# Redesigning a Helical Minibinder Against a DUF3231 Family Protein

The target is a DUF3231 family protein from Bacillaceae.

Target sequence: MKDKNPISSSEVGTLWLTYQEKTMILRVLEYFIEKSDDQQAKNIMGGLWQQLSYYVTKIKKIFQEQGVAIPIGFNQEDVNLEAPKLYDNGFDIMFIRILKEISMGMYTLNMNMAYQDEVMEIYEGLTSVTQKVYKLSTLYLLEKGILTLPPKVTMPTSTAFIKNKAI

Starting binder sequence: SSELAIETLEFALYMLEDADDQNDELRLSVGEFVFQSASNILPKVIKSDDDDDDDDDEVRKLAIEVIRQAIESMAEYIS

This is the structural model for those sequences.
Amino acid sequence: MKDKNPISSSEVGTLWLTYQEKTMILRVLEYFIEKSDDQQAKNIMGGLWQQLSYYVTKIKKIFQEQGVAIPIGFNQEDVNLEAPKLYDNGFDIMFIRILKEISMGMYTLNMNMAYQDEVMEIYEGLTSVTQKVYKLSTLYLLEKGILTLPPKVTMPTSTAFIKNKAI
Amino acid sequence: SSELAIETLEFALYMLEDADDQNDELRLSVGEFVFQSASNILPKVIKSDDDDDDDDDEVRKLAIEVIRQAIESMAEYIS
């Protein structure tokens, strides 16, 4: 039997924000998965959906146990799965990849304000999932040839800074 | 490509391992999803004769292992 430390205001704040964001992203994932014709893309987005669903459930349980009011968040009434396909050509995976860039920073900062083991484990897990999904989405976009790469820079040779031969 | 397939299957294994702490409904959902994902990868690897056999063998072995673990996870849930 493990006694819980009282939850701090900083932990409530970061968990509350995370709950709202992840319930919103779950609805976006459900739409993207419903409209996707690409099984590789569905594997990536489906995996993220499974993992985010797990962590949302964990956060909800913490709020219930600590007596914290649970916001409604975003639920399945907030998405219309019968809507026509609005995004195509890998936009779904590009969108997810950009979101994971932001998430990587946010969970690290949230971890710095976590003091309960259970809260620390949530941000550790979310960080790990985010890194895995970012890598998968990057590999997918590279394989499809649709990742927008920064402009290439012509790298000088090892003698580039000695080009003044006349001296 | 084999790198994307391997990373997909490794994420599947991560999800199965993490599912031990989930409630029964989520564990079953994860197991079914992972089983489907690995099953979708496996036929593509089996039919590739001209590619690097070592890479295809690694993906095939990993996909089979993921399928086996998903079935075991779902069987424990049912019992």

The structures described here were modelled, and whether each change raised, lowered or preserved binding was likewise judged by computation, not measured.

## 1. Changes at positions 7, 11, 22 and 29

p.Glu7Asp, p.Phe11Ala, p.Gln22Glu and p.Ser29Arg — predicted effect: strongly unfavorable for binding. In the baseline, here the starting design, Phe11 on helix 1 lay against target residues Gly47, Gln51, Lys132, Val133 and Leu136. Glu7, one turn earlier, formed a salt bridge with target Lys135 and also touched Leu136 and Leu139. Gln22, in the loop, rested on target Tyr54, and Ser29 on helix 2 hydrogen-bonded to target Gln50. The mutant could not be placed reliably on the target, so its new contacts cannot be described. Replacing a large aromatic ring with alanine's single methyl group probably removed much of the contact surface at position 11, but four changes came together and none can be blamed alone. The baseline stood.

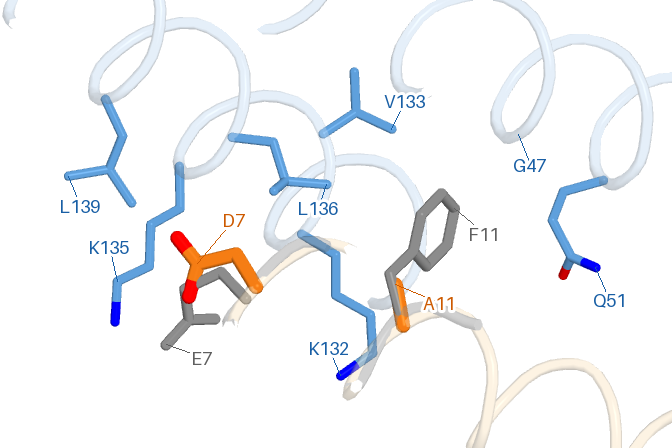
p.Phe11Ala and p.Glu7Asp laid onto the earlier design's pose, near target residues Gly47, Gln51, Lys132, Val133, Lys135, Leu136 and Leu139, with the old side chains in gray, the new in orange and the target's in blue. These views use one predicted model apiece and draw its polar contacts as dashes; the description keeps to bonds found in a majority of the models.

## 2. Changes at positions 18, 21 and 40

p.Asp18Glu, p.Asp21Lys and p.Asn40Ser together likely made the binder, relative to the baseline, a tighter binder. On helix 2, Asn40 had rested against target Gln39; Ser40 kept that contact and added a hydrogen bond to target Asn43. Near the end of helix 1, residue 18 made only marginal contact with target Gln51, Tyr54 and Tyr55 before and after, while Lys21 lost the slight touch Asp21 had made on Tyr54. Elsewhere, the binder's Gln22 gained a hydrogen bond to Tyr54 and Val30 lost its contact with Gln50. The added hydrogen bonds may have contributed, though the three changes were not separated. All three were carried forward into the new baseline.

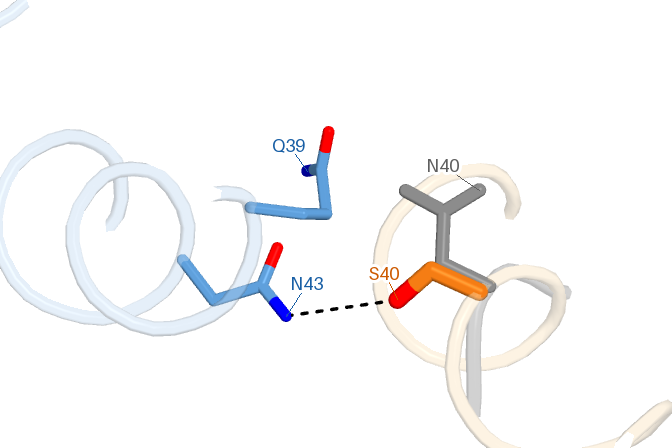
p.Asn40Ser beside target residues Gln39 and Asn43.

## 3. Changes at positions 22, 26, 29 and 37

Following p.Gln22Met, p.Leu26Met, p.Ser29Asn and p.Ser37Ala, this binder was predicted to bind the target about as strongly as before. Met22 still lay against target Tyr54 but gave up the hydrogen bond Gln22 had made there. Met26, on helix 2, touched Tyr54 just as Leu26 had. Residue 29 stayed at the margin of target Gln50. Ala37 exchanged the hydrogen bond of Ser37 to target Asn43 for simple packing against the same residue. Retained nonpolar contact may have offset the lost polar contacts. The baseline was unchanged.

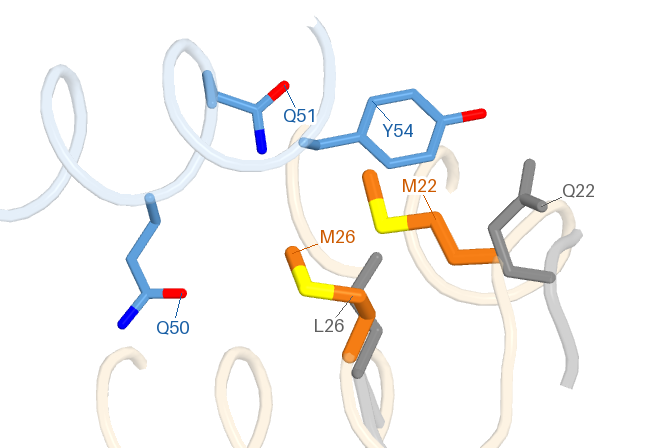
p.Leu26Met and p.Gln22Met near target residues Gln50, Gln51 and Tyr54.

## 4. Changes at positions 11, 29 and 37

p.Phe11Met, p.Ser29Asn and p.Ser37Thr — predicted effect: unfavorable for binding. Phe11 had spread over target Gly47, Gln51, Val129, Lys132, Val133 and Leu136; Met11 kept only Lys132 and Leu136. Thr37 packed against target Asn43 where Ser37 had hydrogen-bonded to it, and Asn29 remained marginal to Gln50. Nearby, the binder's Tyr14 lost Val129 while Met15 gained Gln50. The previous mutant had carried p.Ser29Asn and had also lost the position 37 hydrogen bond without a predicted penalty. Suspicion therefore falls on position 11, where the flexible, non-aromatic methionine probably covered the surface less well, although threonine at 37 was not tested alone. The baseline stood.

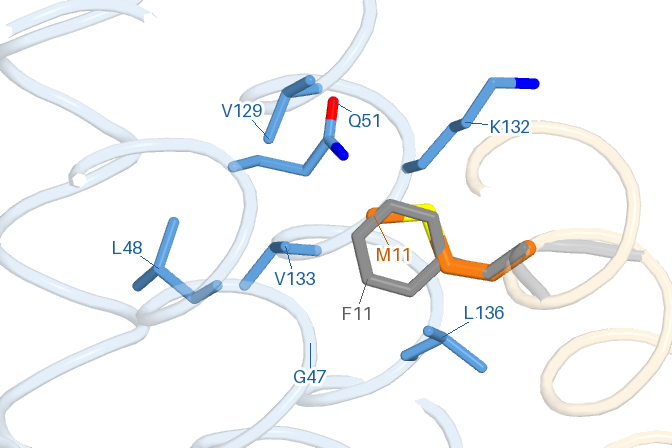
p.Phe11Met among target residues Gly47, Leu48, Gln51, Val129, Lys132, Val133 and Leu136.

## 5. Changes at positions 8 and 22

p.Thr8Ile and p.Gln22Met likely made the binder, relative to the baseline, a tighter binder. Thr8, on helix 1, had only grazed target Asn43 and Leu136. Ile8 settled firmly against both and reached Gln40 as well. Met22 again kept its contact with Tyr54 and lost the hydrogen bond. Elsewhere, the binder's Leu26 gained Thr57 and Val30 gained Gln50, while Leu4 lost Leu139. The larger, fully nonpolar isoleucine probably suited the surface beside Leu136 better than threonine; p.Gln22Met had already appeared in a mutant predicted to be neutral. Both changes were carried forward.

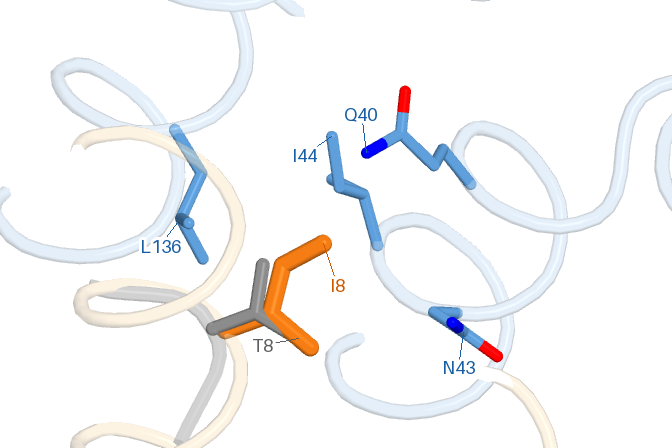
p.Thr8Ile near target residues Gln40, Asn43, Ile44 and Leu136.

## 6. Changes at positions 4 and 18

Following p.Leu4Gln and p.Glu18Asp, this binder was predicted to bind the target much more weakly. Leu4, near the start of helix 1, had lain against target Tyr140. Gln4 kept that contact, touched Leu139 too and formed a hydrogen bond to target Gln40. Asp18 remained marginal to Gln51, Tyr54 and Tyr55. Other losses were a hydrogen bond from the binder's Ser1 to target Glu143 and the contact of Leu26 with Tyr54. The local contacts do not account for so large a drop. One possibility is that a polar side chain paid a cost for being buried beside Leu139 and Tyr140. The baseline was retained.

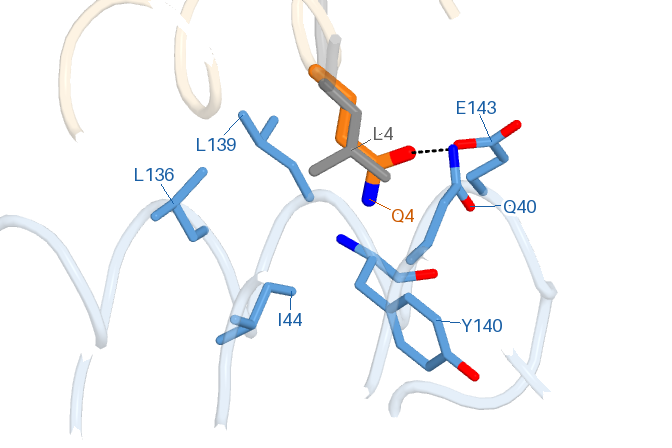
p.Leu4Gln near target residues Gln40, Ile44, Leu136, Leu139, Tyr140 and Glu143.

## 7. Changes at positions 11, 14, 33 and 40

p.Phe11Ile, p.Tyr14Asp, p.Phe33Tyr and p.Ser40Ala — predicted effect: strongly unfavorable for binding. In the baseline, Phe11 covered target Gly47, Gln51, Lys132, Val133 and Leu136, and Tyr14 lay against Val129 and Lys132. Across on helix 2, Phe33 contacted Asn43, Gly46, Gly47 and Gln50, while Ser40 touched Gln39 and hydrogen-bonded to Asn43. This mutant had no reliable predicted placement, so nothing can be said of its new contacts. The loss of two aromatic rings from helix 1 may have left too little surface to hold the target, but the four changes cannot be separated. None was kept.

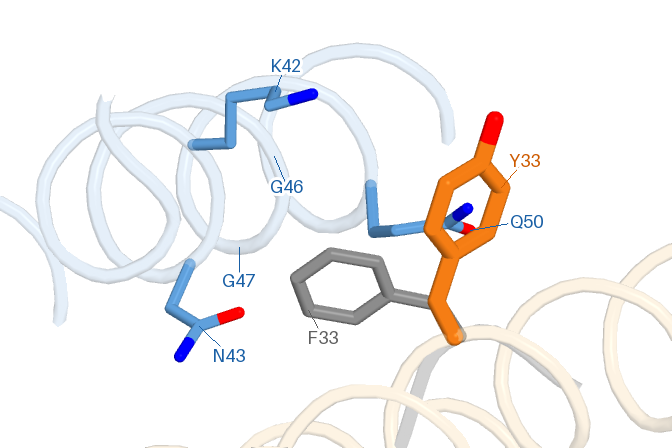
p.Phe33Tyr laid onto the earlier design's pose, near target residues Lys42, Asn43, Gly46, Gly47 and Gln50.

## 8. Changes at positions 1, 3 and 61

p.Ser1Gly, p.Glu3Lys and p.Lys61Arg likely made the binder, relative to the baseline, neither tighter nor looser. Gly1, at the binder's start, kept the backbone hydrogen bond to target Glu143 but, having no side chain, lost the second one Ser1 had made. Lys3 still rested on target Leu139 despite its reversed charge, probably because its long carbon chain could cover that nonpolar residue. Residue 61, on helix 3, had no steady contact with the target in either form. The baseline was unchanged.

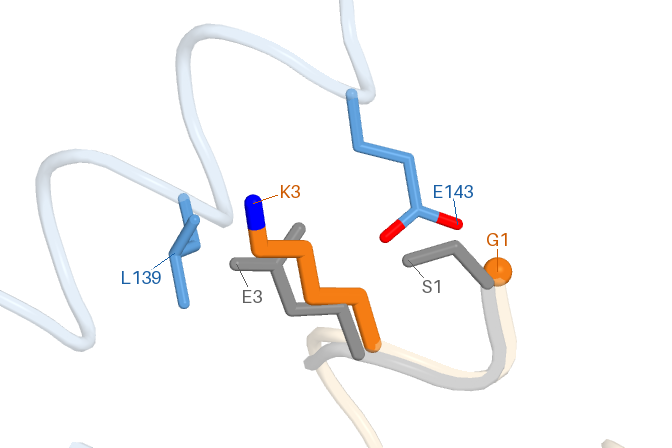
p.Ser1Gly and p.Glu3Lys near target residues Leu139 and Glu143.

## 9. Changes at positions 12, 26, 37 and 75

Following p.Ala12Phe, p.Leu26Gln, p.Ser37Gly and p.Ala75Glu, this binder was predicted to bind the target more strongly. Ala12, on helix 1, had no steady target contact; Phe12 reached target Asn43. Gln26 replaced the packing of Leu26 on Tyr54 and Thr57 with a hydrogen bond to Thr57. Gly37 gave up the hydrogen bond to Asn43 and kept only a slight touch. Glu75, on helix 3, stayed clear of the target. The binder's Met15 gained Gln50, Phe11 lost Gln51, and Ser40 lost its hydrogen bond to Asn43. The new aromatic surface at position 12 may have helped, but the gain belongs to the set. All four changes were carried forward.

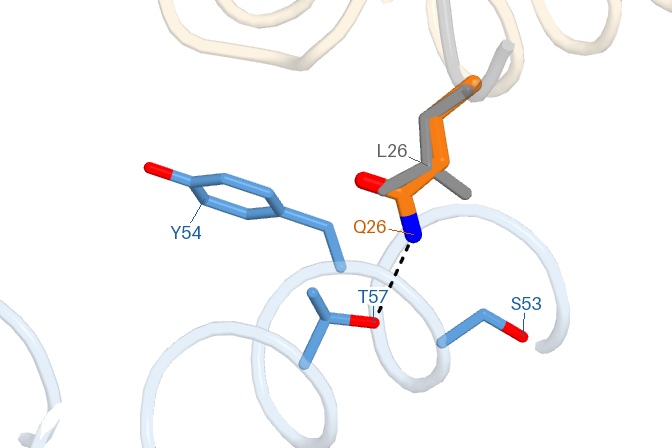
p.Leu26Gln near target residues Ser53, Tyr54 and Thr57.

## 10. Changes at positions 15 and 67

p.Met15Leu and p.Ile67Val — predicted effect: neutral for binding. Met15, on the target-facing side of helix 1, had touched target Gly47, Gln50 and Gln51; Leu15 kept Gly47 and Gln51. Residue 67, on helix 3, had no steady contact before or after. Among its neighbors, Phe11 gained Val129 and Glu18 gained Gln51, while Glu3 lost Leu139 and Glu7 lost its packing on Lys135. Leucine and methionine are both nonpolar and similar in size, which probably explains the tolerance. The baseline stood.

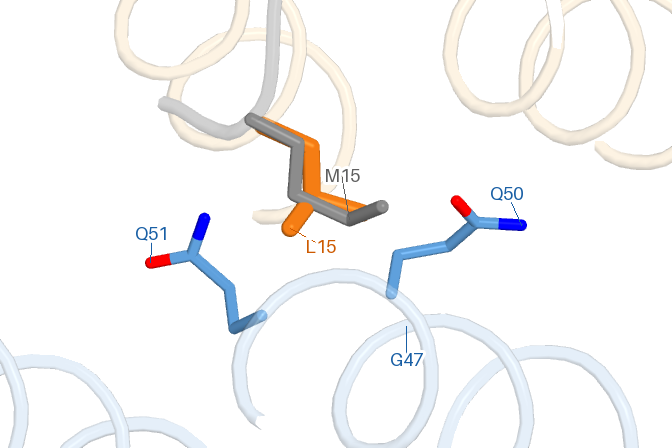
p.Met15Leu near target residues Gly47, Gln50 and Gln51.

## 11. Changes at positions 11, 14, 26 and 33

p.Phe11Leu, p.Tyr14Leu, p.Gln26Arg and p.Phe33Trp likely made the binder, relative to the baseline, a much looser binder. Leu11 kept target Gly47, Lys132 and Leu136 but lost Val133. Leu14 lost Lys132 and only skimmed Gln51 and Val129. Arg26 abandoned the hydrogen bond to Thr57 and formed new ones to both the backbone and side chain of Gln50. Trp33 held Gly46 and Gln50 but lost Asn43 and Gly47. New contacts from the binder's Glu7 to Leu136 and Glu18 to Tyr54 did not rescue the prediction. The smaller leucines probably covered less of the target than the rings they replaced, though the set cannot be divided. None was kept.

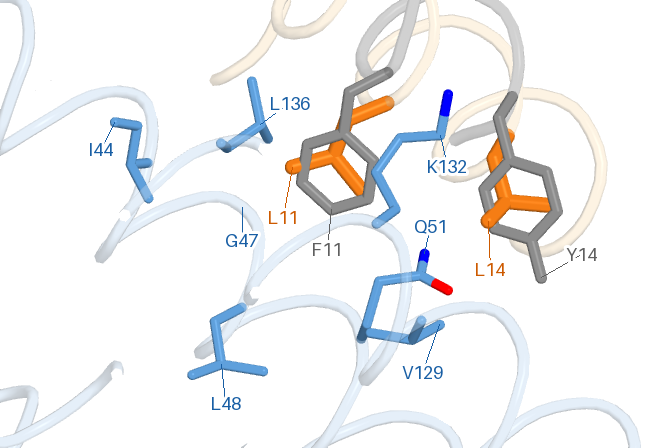
p.Phe11Leu and p.Tyr14Leu near target residues Ile44, Gly47, Leu48, Gln51, Val129, Lys132 and Leu136.

## 12. Changes at positions 11, 29 and 33

Following p.Phe11Leu, p.Ser29Thr and p.Phe33His, this binder was predicted to bind the target more weakly. Leu11 kept target Lys132 and Leu136 but lost Gly47 and Val133. Thr29 packed against Gln50 in place of the hydrogen bond from Ser29. His33 still touched Asn43, Gly46 and Gln50, and its side chain hydrogen-bonded to the backbone of Gly47 instead of packing there. The binder's Glu7 gained Leu136, and Tyr14 lost Val129. The new hydrogen bond at 33 probably did not repay the nonpolar contact lost across the set. The baseline was retained.

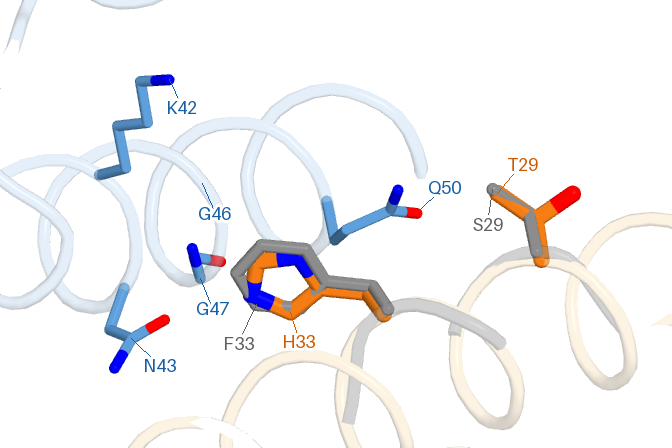
p.Phe33His and p.Ser29Thr near target residues Lys42, Asn43, Gly46, Gly47 and Gln50.

## 13. Changes at positions 10 and 15

p.Glu10Asp and p.Met15Leu — predicted effect: neutral for binding. Residue 10, on helix 1, had no steady target contact in either form. Leu15 again held target Gly47 and Gln51 while losing Gln50. The binder's Phe11 gained Val129, Tyr14 gained a hydrogen bond to Gln51, and Glu18 gained contact with Gln51; Glu3 lost Leu139 and Glu7 lost its packing on Lys135. This repeated the earlier result for leucine at 15, again consistent with one nonpolar side chain standing in for another. The baseline was unchanged.

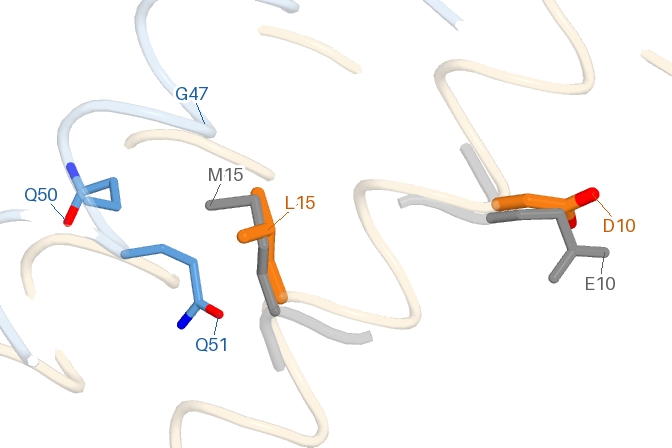
p.Met15Leu and p.Glu10Asp near target residues Gly47, Gln50 and Gln51.

## 14. Changes at positions 4, 11, 14 and 33

p.Leu4Tyr, p.Phe11Tyr, p.Tyr14Trp and p.Phe33Ile likely made the binder, relative to the baseline, a much looser binder. Tyr4 kept target Gln40, Tyr140 and Glu143, touched Leu139 and added a hydrogen bond to Gln40. Trp14 kept Val129 and Lys132 and gained Gln51. Tyr11, however, lost Gly47, and Ile33 lost both Gly47 and Gln50. The binder's Lys21 gained contacts with Tyr54 and Tyr55, while Glu3, Glu7 and Ile8 each lost one. With gains and losses so mixed, the contacts do not fully explain the large drop; reduced contact around Gly47 is one possible factor. None was kept.

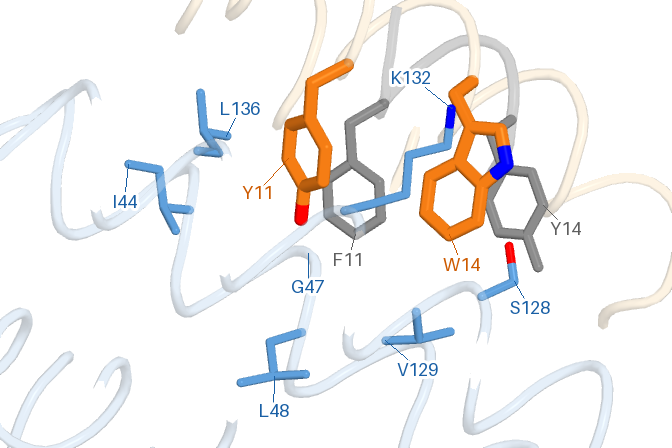
p.Phe11Tyr and p.Tyr14Trp near target residues Ile44, Gly47, Leu48, Ser128, Val129, Lys132 and Leu136.

## 15. Changes at positions 12, 26, 37 and 40

Following p.Phe12Leu, p.Gln26Ser, p.Gly37Ser and p.Ser40Leu, this binder was predicted to bind the target much more weakly. Leu12 lost the contact Phe12 had made with target Asn43, and Ser26 lost the hydrogen bond to Thr57. Ser37 regained a hydrogen bond to Asn43, and Leu40 still rested on Gln39. The shorter side chains at 12 and 26 probably could not reach the target, but no single change was isolated. The baseline stood.

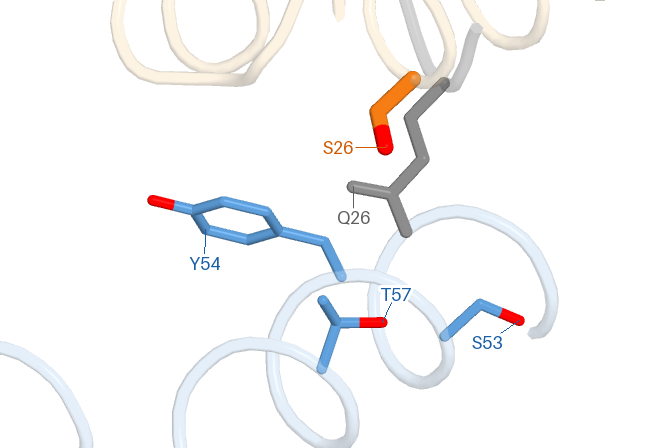
p.Gln26Ser near target residues Ser53, Tyr54 and Thr57.

## The best design

The best design was the baseline established by the changes at 12, 26, 37 and 75, which also carried those at 8, 18, 21, 22 and 40. It was predicted to bind far more strongly than the starting design.

Final binder sequence: SSELAIEILEFFLYMLEEADKMNDEQRLSVGEFVFQGASSILPKVIKSDDDDDDDDDEVRKLAIEVIRQAIESMEEYIS

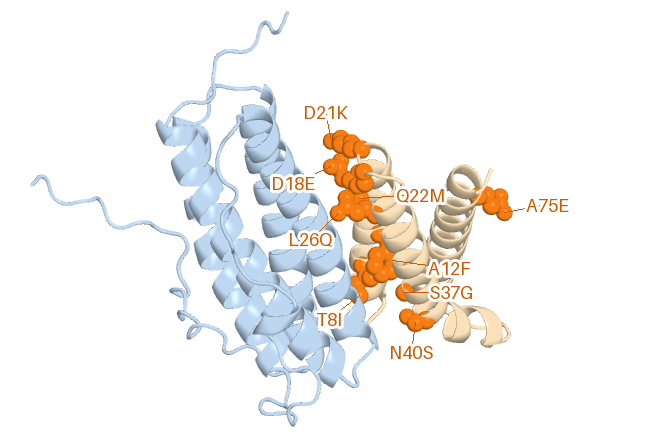
The whole final complex, with the target in pale blue, the binder in pale orange and the side chains that differ from the start as orange spheres.

## What this target wants from a binder

The predictions favor a nonpolar, largely aromatic core. Phe11 faces target Gly47, Lys132, Val133 and Leu136, and Phe33 faces Asn43, Gly46, Gly47 and Gln50. Every mutant that altered Phe11, to alanine, methionine, isoleucine, leucine or tyrosine, was predicted to be weaker. Changes at Phe33 and Tyr14 also appeared only in weaker mutants, but always alongside a change at 11, so their own importance is less certain. Keeping all three is the cautious choice.

Around that core, the predictions favor leucine at 4, where sets containing glutamine or tyrosine fared much worse, isoleucine at 8 and phenylalanine at 12. Position 15 needs a nonpolar side chain, and methionine or leucine served equally well. Methionine at 22 was compatible with target Tyr54.

Polar contacts seem to play a supporting role. Glutamine at 26 could reach Thr57, while serine could not. Serine at 40 came in with a favorable set, and alanine and leucine there only with unfavorable ones. Position 37 tolerated the loss of its hydrogen bond, and positions 1 and 3 tolerated change. Glu7's salt bridge with Lys135 is worth keeping, though its one replacement was never tested alone.

What to avoid is shrinking the aromatic residues or trading core packing for a new hydrogen bond: several mutants gained such bonds and were still predicted to bind more weakly.